# Fitting a minibinder to a lytic transglycosylase

A tyrosine on one of the target's helices offered a binder two things at once: an aromatic ring to lean on and a hydroxyl for hydrogen bonding. It belonged to membrane-bound lytic murein transglycosylase F from Bacteroidota, and the sequence used may be just one domain of that protein.

Target: MIYQESRFLPEIKSWAGAQGLMQLMPETAKRFGVHDITSPQENIRGGIQFLKWLDSRLALRIDDPEERLKFILASYNVGLGHVLDAMRLAEKNGKNPKVWEDNVDFYLLNKSKPIYFNDPVVQFGYCRGEEPYLYVTEILDRYEHYKNLME

Starting binder: DEEEEEEEAMERFLRRLRERGESAEDVLESLFSARRRRRAKSRRARRARQRFRMAVLLRAYLESLR

In silico complex, binder last:
């Protein structure tokens, strides 16, 4: 297990053949069964397996599946460790670590500030929190917009 | 501008596949296989395409839970 996994997903890059759809780092792709990085099917399954793994880890802390999706998406973008740090910061500051909007999302967004990334409860250091912050909103907005078209 | 064109193209693609009863996973495979050749040059259009693909992946994941 990689305790200091701040590098796990901070800068997800596009992969050949998949056109960056899954944006899995090489080690993440390998871990979740992507052996041919040009295979759309392997990349899709790898992305689903990564989402499943994140879900299983976050279900230990967040029971509401709808709320948990927000944490899963942020973790997919920036790494689980940074999201766990944001939850620790929220709890320390009297906010609810199981609620995204106006609680954990604030601390993830602001994890680029020294007052927060140097806090003793933070285990994964600095991250550019604006990217995962916007990622969650933009993905969920599109998911809701296209939901009926995909059913 | 280019972002809006990307969104509209993705909507048309989804409507066609839904009419044929395809799953979210099938939609993703079709997106990759069809090789949507319009190269988005702007950062906003590339971002919109990436966000769209992730929304479809999320749908595929949620379907796998049933």
């Amino acid at each position: 297990m990689i305790y200091q996994e701040s590098r796990f997903l901070p800068e997800i890059k596009s992969w050949a053949g998949a056109q960056g759809l899954m944006q899995l780092m090489p080690e993440t792709a390998k871990r979740f069964g992507v052996h041919d990085i040009t295979s759309p099917q392997e990349n899709i399954r790898g992305g689903i397996q990564f989402l499943k793994w994140l879900d299983s880890r976050l279900a230990l802390r967040i029971d509401d599946p709808e709320e948990r999706l927000k944490f899963i998406l942020a973790s997919y973008n920036v790494g689980l460790g940074h999201v766990l740090d944001a939850m620790r910061l929220a709890e320390k500051n009297g906010k609810n670590p199981k609620v995204w909007e106006d609680n954990v999302d604030f601390y993830l967004l602001n994890k680029s500030k020294p007052i927060y990334f140097n806090d003793p409860v933070v285990q994964f250091g600095y991250c550019r929190g604006e990217e995962p912050y916007l990622y969650v909103t933009e993905i969920l907005d599109r998911y809701e917009h296209y939901k009926n078209l995909m059913e | 501008d280019e972002e809006e064109e990307e969104e509209e193209a993705m909507e048309r693609f989804l409507r066609r596949l839904r009419e044929r009863g395809e799953s979210a996973e099938d939609v993703l495979e079709s997106l990759f296989s069809a090789r949507r050749r319009r190269r988005a040059k702007s950062r906003r259009a590339r971002r919109a395409r990436q966000r769209f693909r992730m929304a479809v992946l999320l749908r595929a994941y949620l379907e796998s839970l049933r």

The 66-residue binder met the target with three helices, and each candidate was made from the incumbent, the best design so far. All structures and binding effects here came from computation, not experiment.

## 1. F32W

F32W was predicted to be neutral, and the starting design stayed. On binder helix 2, phenylalanine had rested against target L21, P40 and I44. Tryptophan kept L21 and P40 but traded I44 for N43, so the larger ring apparently fitted without adding anything.

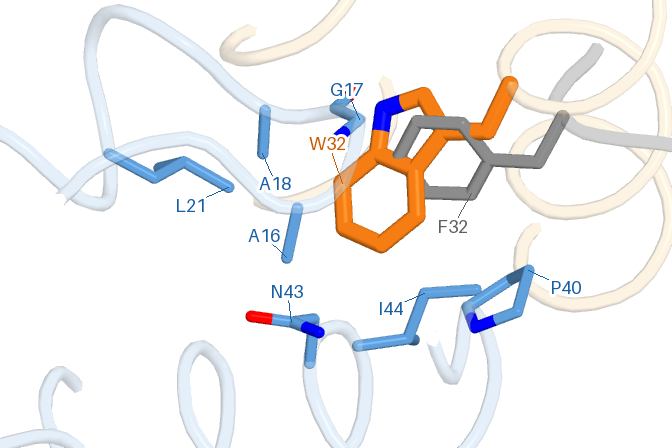
F32W near target L21, P40, N43 and I44, with the old side chain gray, the new one orange and target residues blue. The close-ups each come from a single predicted structure, whose polar contacts are dashed; the text follows the consensus of the predictions, so the two can differ.

## 2. E7A

Predicted affinity fell sharply with E7A. This helix 1 glutamate had formed a salt bridge with target R142, which alanine cannot do. The candidate had no reliable docked position, so blaming the lost charge pair is only an inference.

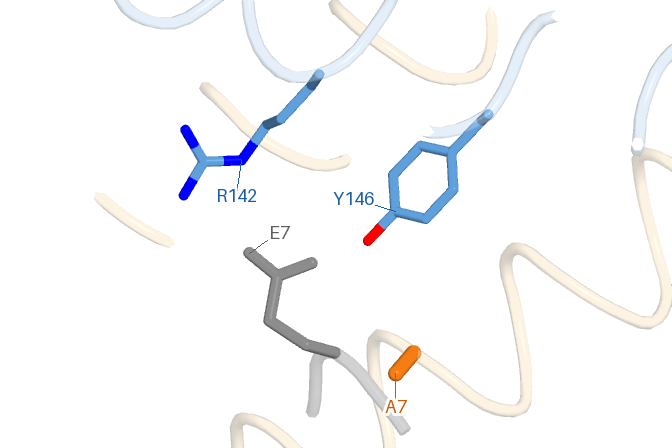
E7A overlaid on the incumbent's pose, beside target R142 and Y146.

## 3. L14N and L57K

Together, L14N and L57K were predicted to be strongly deleterious, leaving no trustworthy pose. Binder L14 had lain against target Y146, L149 and M150, while L57, on helix 3, sat among target M22, G47, I48 and L51. Polar groups are costly to bury in such greasy surroundings, and either mutation could have been responsible.

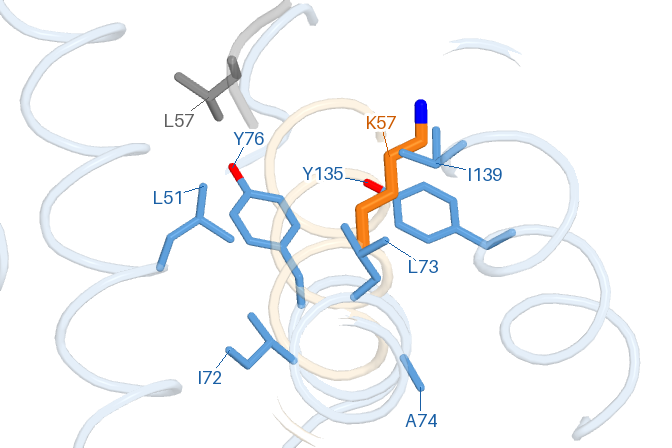
L57K overlaid on the incumbent's pose, near target L51, L73 and Y76.

## 4. Y61K

Y61K also brought a steep fall in predicted affinity. The helix 3 tyrosine had covered target L51, K52 and D55 and hydrogen-bonded to D55. Lysine could in principle pair with that aspartate, but no dependable pose emerged. Losing the ring, or placing a positive charge near K52, may explain why.

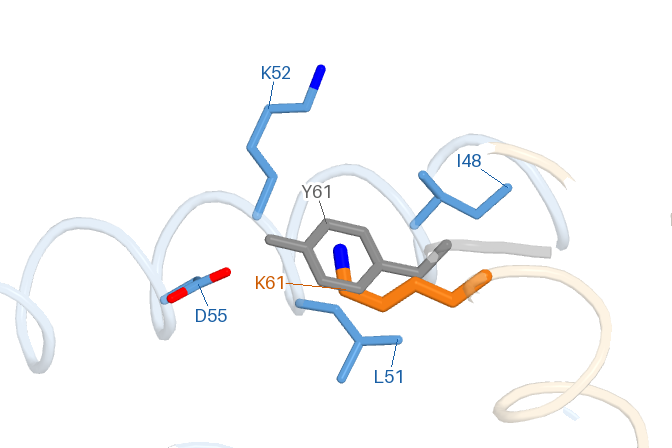
Y61K overlaid on the incumbent's pose, beside target L51, K52 and D55.

## 5. F32I and Y61F

The pairing of F32I with Y61F was predicted to be beneficial and became the incumbent. Binder I32 held target P40 and I44 but let go of L21. F61 lost the hydrogen bond to target D55 while still covering L51, K52 and D55. Binder L28, L58 and L65 also gained contacts with target M22, L69 and K52, respectively.

Neither mutation can take sole credit. Alongside Y61K, though, the result suggested that the ring at 61 mattered more than its hydroxyl.

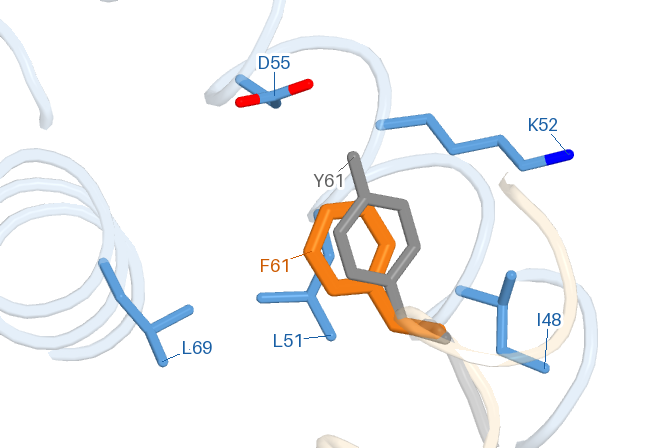
Y61F against target L51, K52 and D55.

## 6. E29A and F52D

Predicted affinity rose again with E29A and F52D, and both were carried forward. On helix 2, A29 gave up the glutamate's hydrogen bond to target Q41 and merely grazed I44. On helix 3, F52 had simply leaned on target Y146. Aspartate kept that contact, hydrogen-bonded to the tyrosine and formed a salt bridge with target R142.

A carboxylate suits those neighbors, although the two mutations were never separated. Binder M10 also came to rest on Y146, and E7 now hydrogen-bonded to target H145.

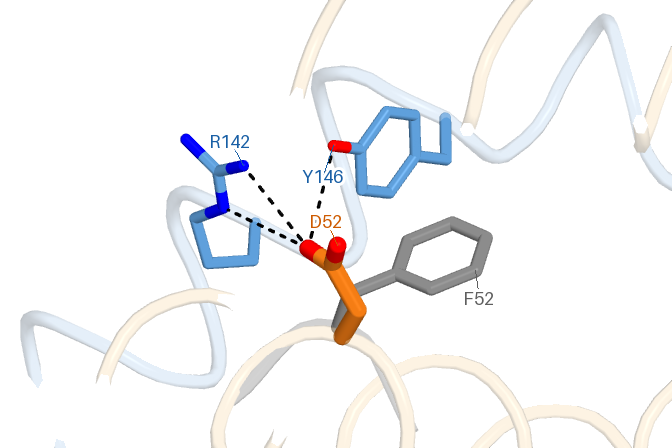
F52D beside target R142 and Y146.

## 7. R15K

Although it preserved the charge, R15K was predicted to be highly deleterious, with no reliable pose. The helix 1 arginine had only brushed target L149, so its contacts do not explain the result.

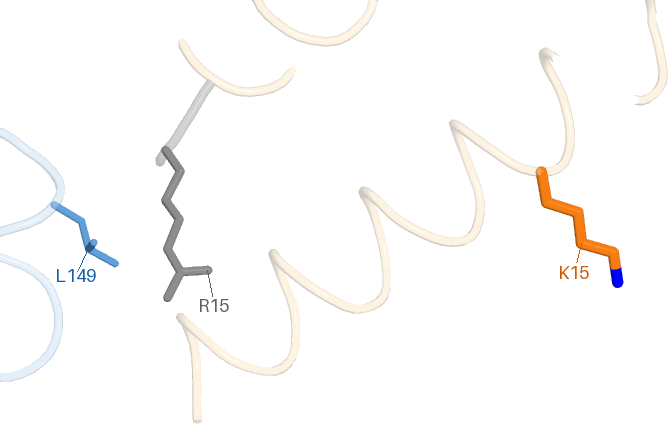
R15K overlaid on the incumbent's pose, near target L149.

## 8. E7L and M54Y

Combining E7L with M54Y sent predicted affinity far down and left the docking uncertain. Leucine could not replace binder E7's hydrogen bond to target H145. On helix 3, M54 had nestled among target Y76, Y135 and I139, where a rigid tyrosine may have been too bulky. Their separate costs are unknown.

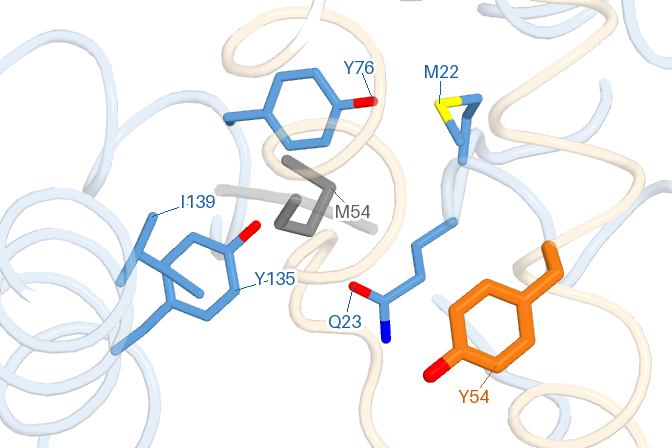
M54Y overlaid on the incumbent's pose, among target Y76, Y135 and I139.

## 9. E11Y

A large drop in predicted affinity followed E11Y. The helix 1 glutamate had hydrogen-bonded to target H145 and lain along L149. The bulky ring perhaps could not reproduce that arrangement, but the candidate gave no credible pose to confirm it.

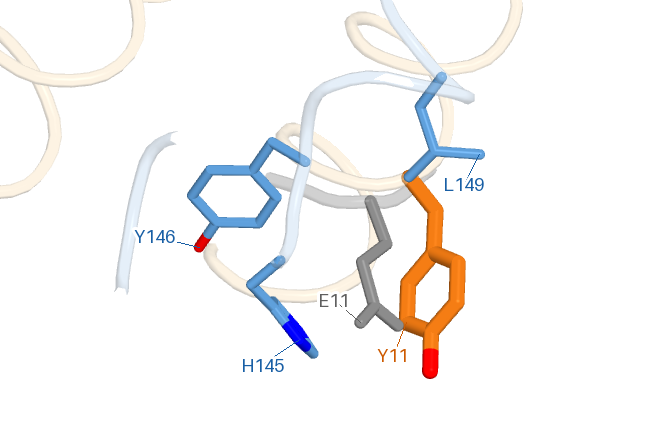
E11Y overlaid on the incumbent's pose, near target H145, Y146 and L149.

## 10. R18E

The charge reversal R18E was predicted to be strongly deleterious. The helix 1 arginine had touched target L149, whereas glutamate made no lasting contact, and binder R36 lost its hold on target P40. A short acidic side chain may be poorly suited to the target's nearby C-terminal end, which carries E151.

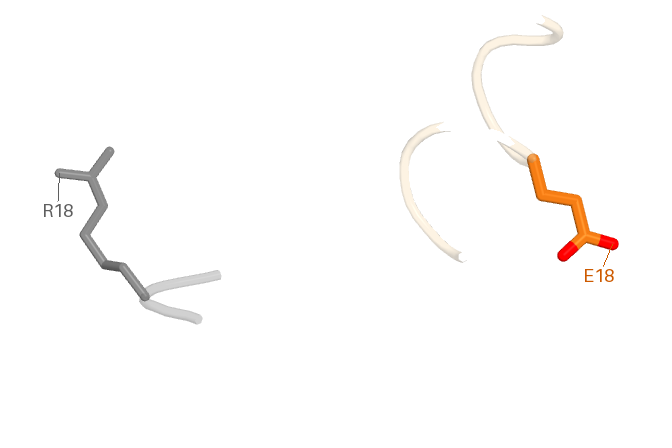
R18E, with the incumbent overlaid on the new pose and no target residue close enough to draw.

## 11. R59M

With R59M, predicted affinity rose, giving a new incumbent. The helix 3 arginine had contacted target Y143 and M150, while methionine lay against Y143, Y146 and K147. An uncharged, flexible chain plausibly suited the aromatic rings and avoided repulsion from the lysine.

Binder A55 also reached target Y146, and R18 shifted from target L149 to M150. E7 lost its hydrogen bond to target H145.

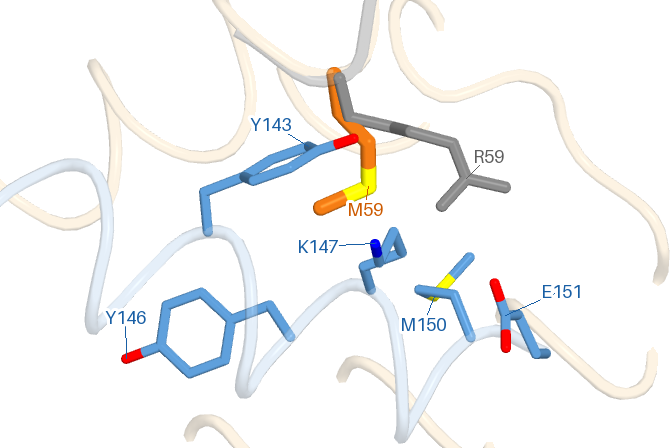
R59M among target Y143, Y146, K147 and M150.

## 12. R18K

R18K was predicted to be neutral and was not kept. In this incumbent, the arginine hydrogen-bonded to the backbone of target M150 and E151, whereas lysine simply touched M150. Taken with R18E, this suggested that a long, positive side chain mattered more than those particular bonds.

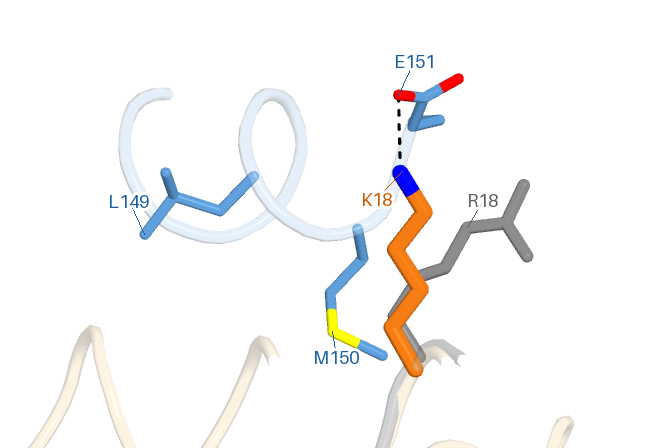
R18K near target L149, M150 and E151.

## 13. M10N

Predicted affinity fell a long way with M10N. The helix 1 methionine had leaned on target Y146, but the shorter, polar asparagine made no persistent contact. Binder R47 also lost its salt bridge to target E138. Nonpolar cover for Y146 seemed to matter.

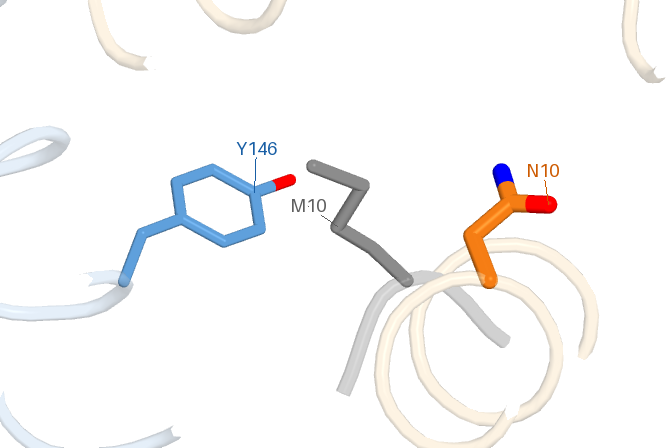
M10N beside target Y146.

## 14. R39P

R39P left predicted affinity essentially unchanged, and the incumbent stood. Neither arginine nor proline made steady contact with the target from this binder loop, and loops often accommodate proline's restricted backbone.

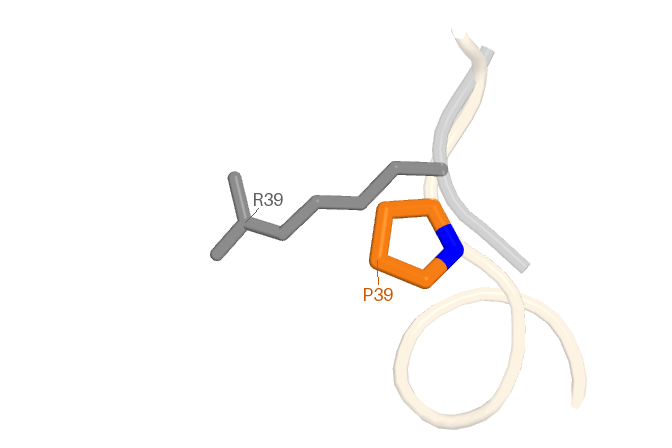
R39P, with no target residue close enough to draw.

## 15. E7I and R36Q

E7I and R36Q were jointly predicted to be deleterious. Binder E7 had by now only grazed target H145, and isoleucine just brushed R142 and Y146. On helix 2, R36 had hydrogen-bonded to the backbone of target T38 and lain against P40. Glutamine lost both contacts and only skimmed L21. Its shorter reach is a plausible cause, but every candidate that replaced E7 had fared worse too.

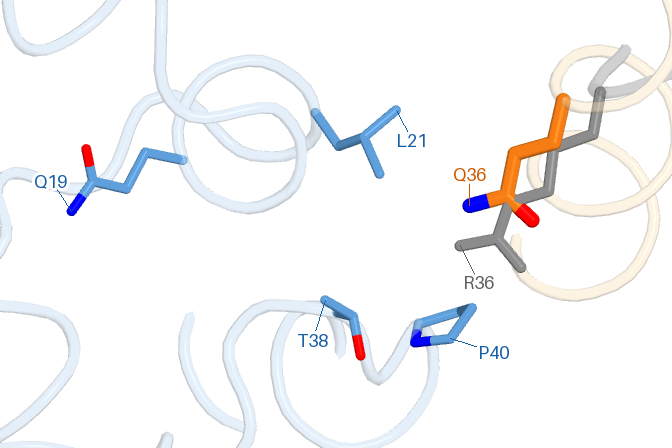
R36Q near target L21, T38 and P40.

## 16. R39P and M59P

Predicted affinity fell when R39P was combined with M59P. Binder position 39 again stayed clear of the target, while P59 kept target Y143 but lost Y146 and K147. Since R39P alone had been neutral, M59P was the likelier cause. Proline has little reach and lacks the backbone NH that helps hold a helix together.

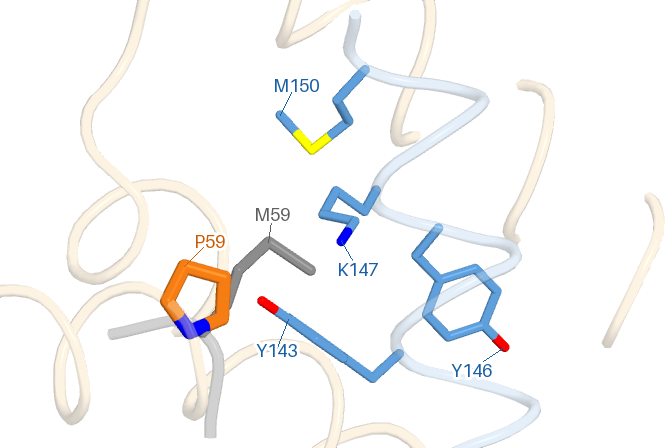
M59P near target Y143, Y146, K147 and M150.

## What this target wants

Candidate 11 was the best overall, carrying E29A, F32I, F52D, R59M and Y61F. It was predicted to bind far better than the starting design, with a confidently modelled interface.

Final binder: DEEEEEEEAMERFLRRLRERGESAEDVLASLISARRRRRAKSRRARRARQRDRMAVLLMAFLESLR

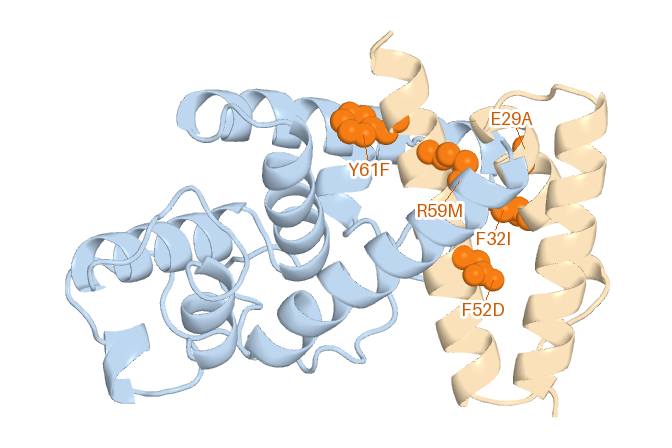
The final complex, with the target pale blue, the binder pale orange and side chains that differ from the start as orange spheres.

The predictions favor a largely nonpolar face on binder helix 3. There, M54 and L57 sit against target L51 and Y76, L58 and M59 meet Y143, and an aromatic ring at 61 covers L51 and K52. On helix 2, L28 and I32 add nonpolar contact with target I44. Target Y146 is best surrounded by binder M10, L14 and M59, with D52 hydrogen-bonding to it.

Around that core, the models favor matched charges: binder D52 with target R142, and binder R47 and R51 with target E131 and E138. They also favor keeping E7, E11, R15 and R36 in the binder, and arginine or lysine at 18.

The predictions argue against asparagine at binder position 10, an acid at 18, proline at 59 and lysine at 61. Polar residues at 14 and 57 and a bulky ring at 54 also look risky, although each was tried only alongside another mutation.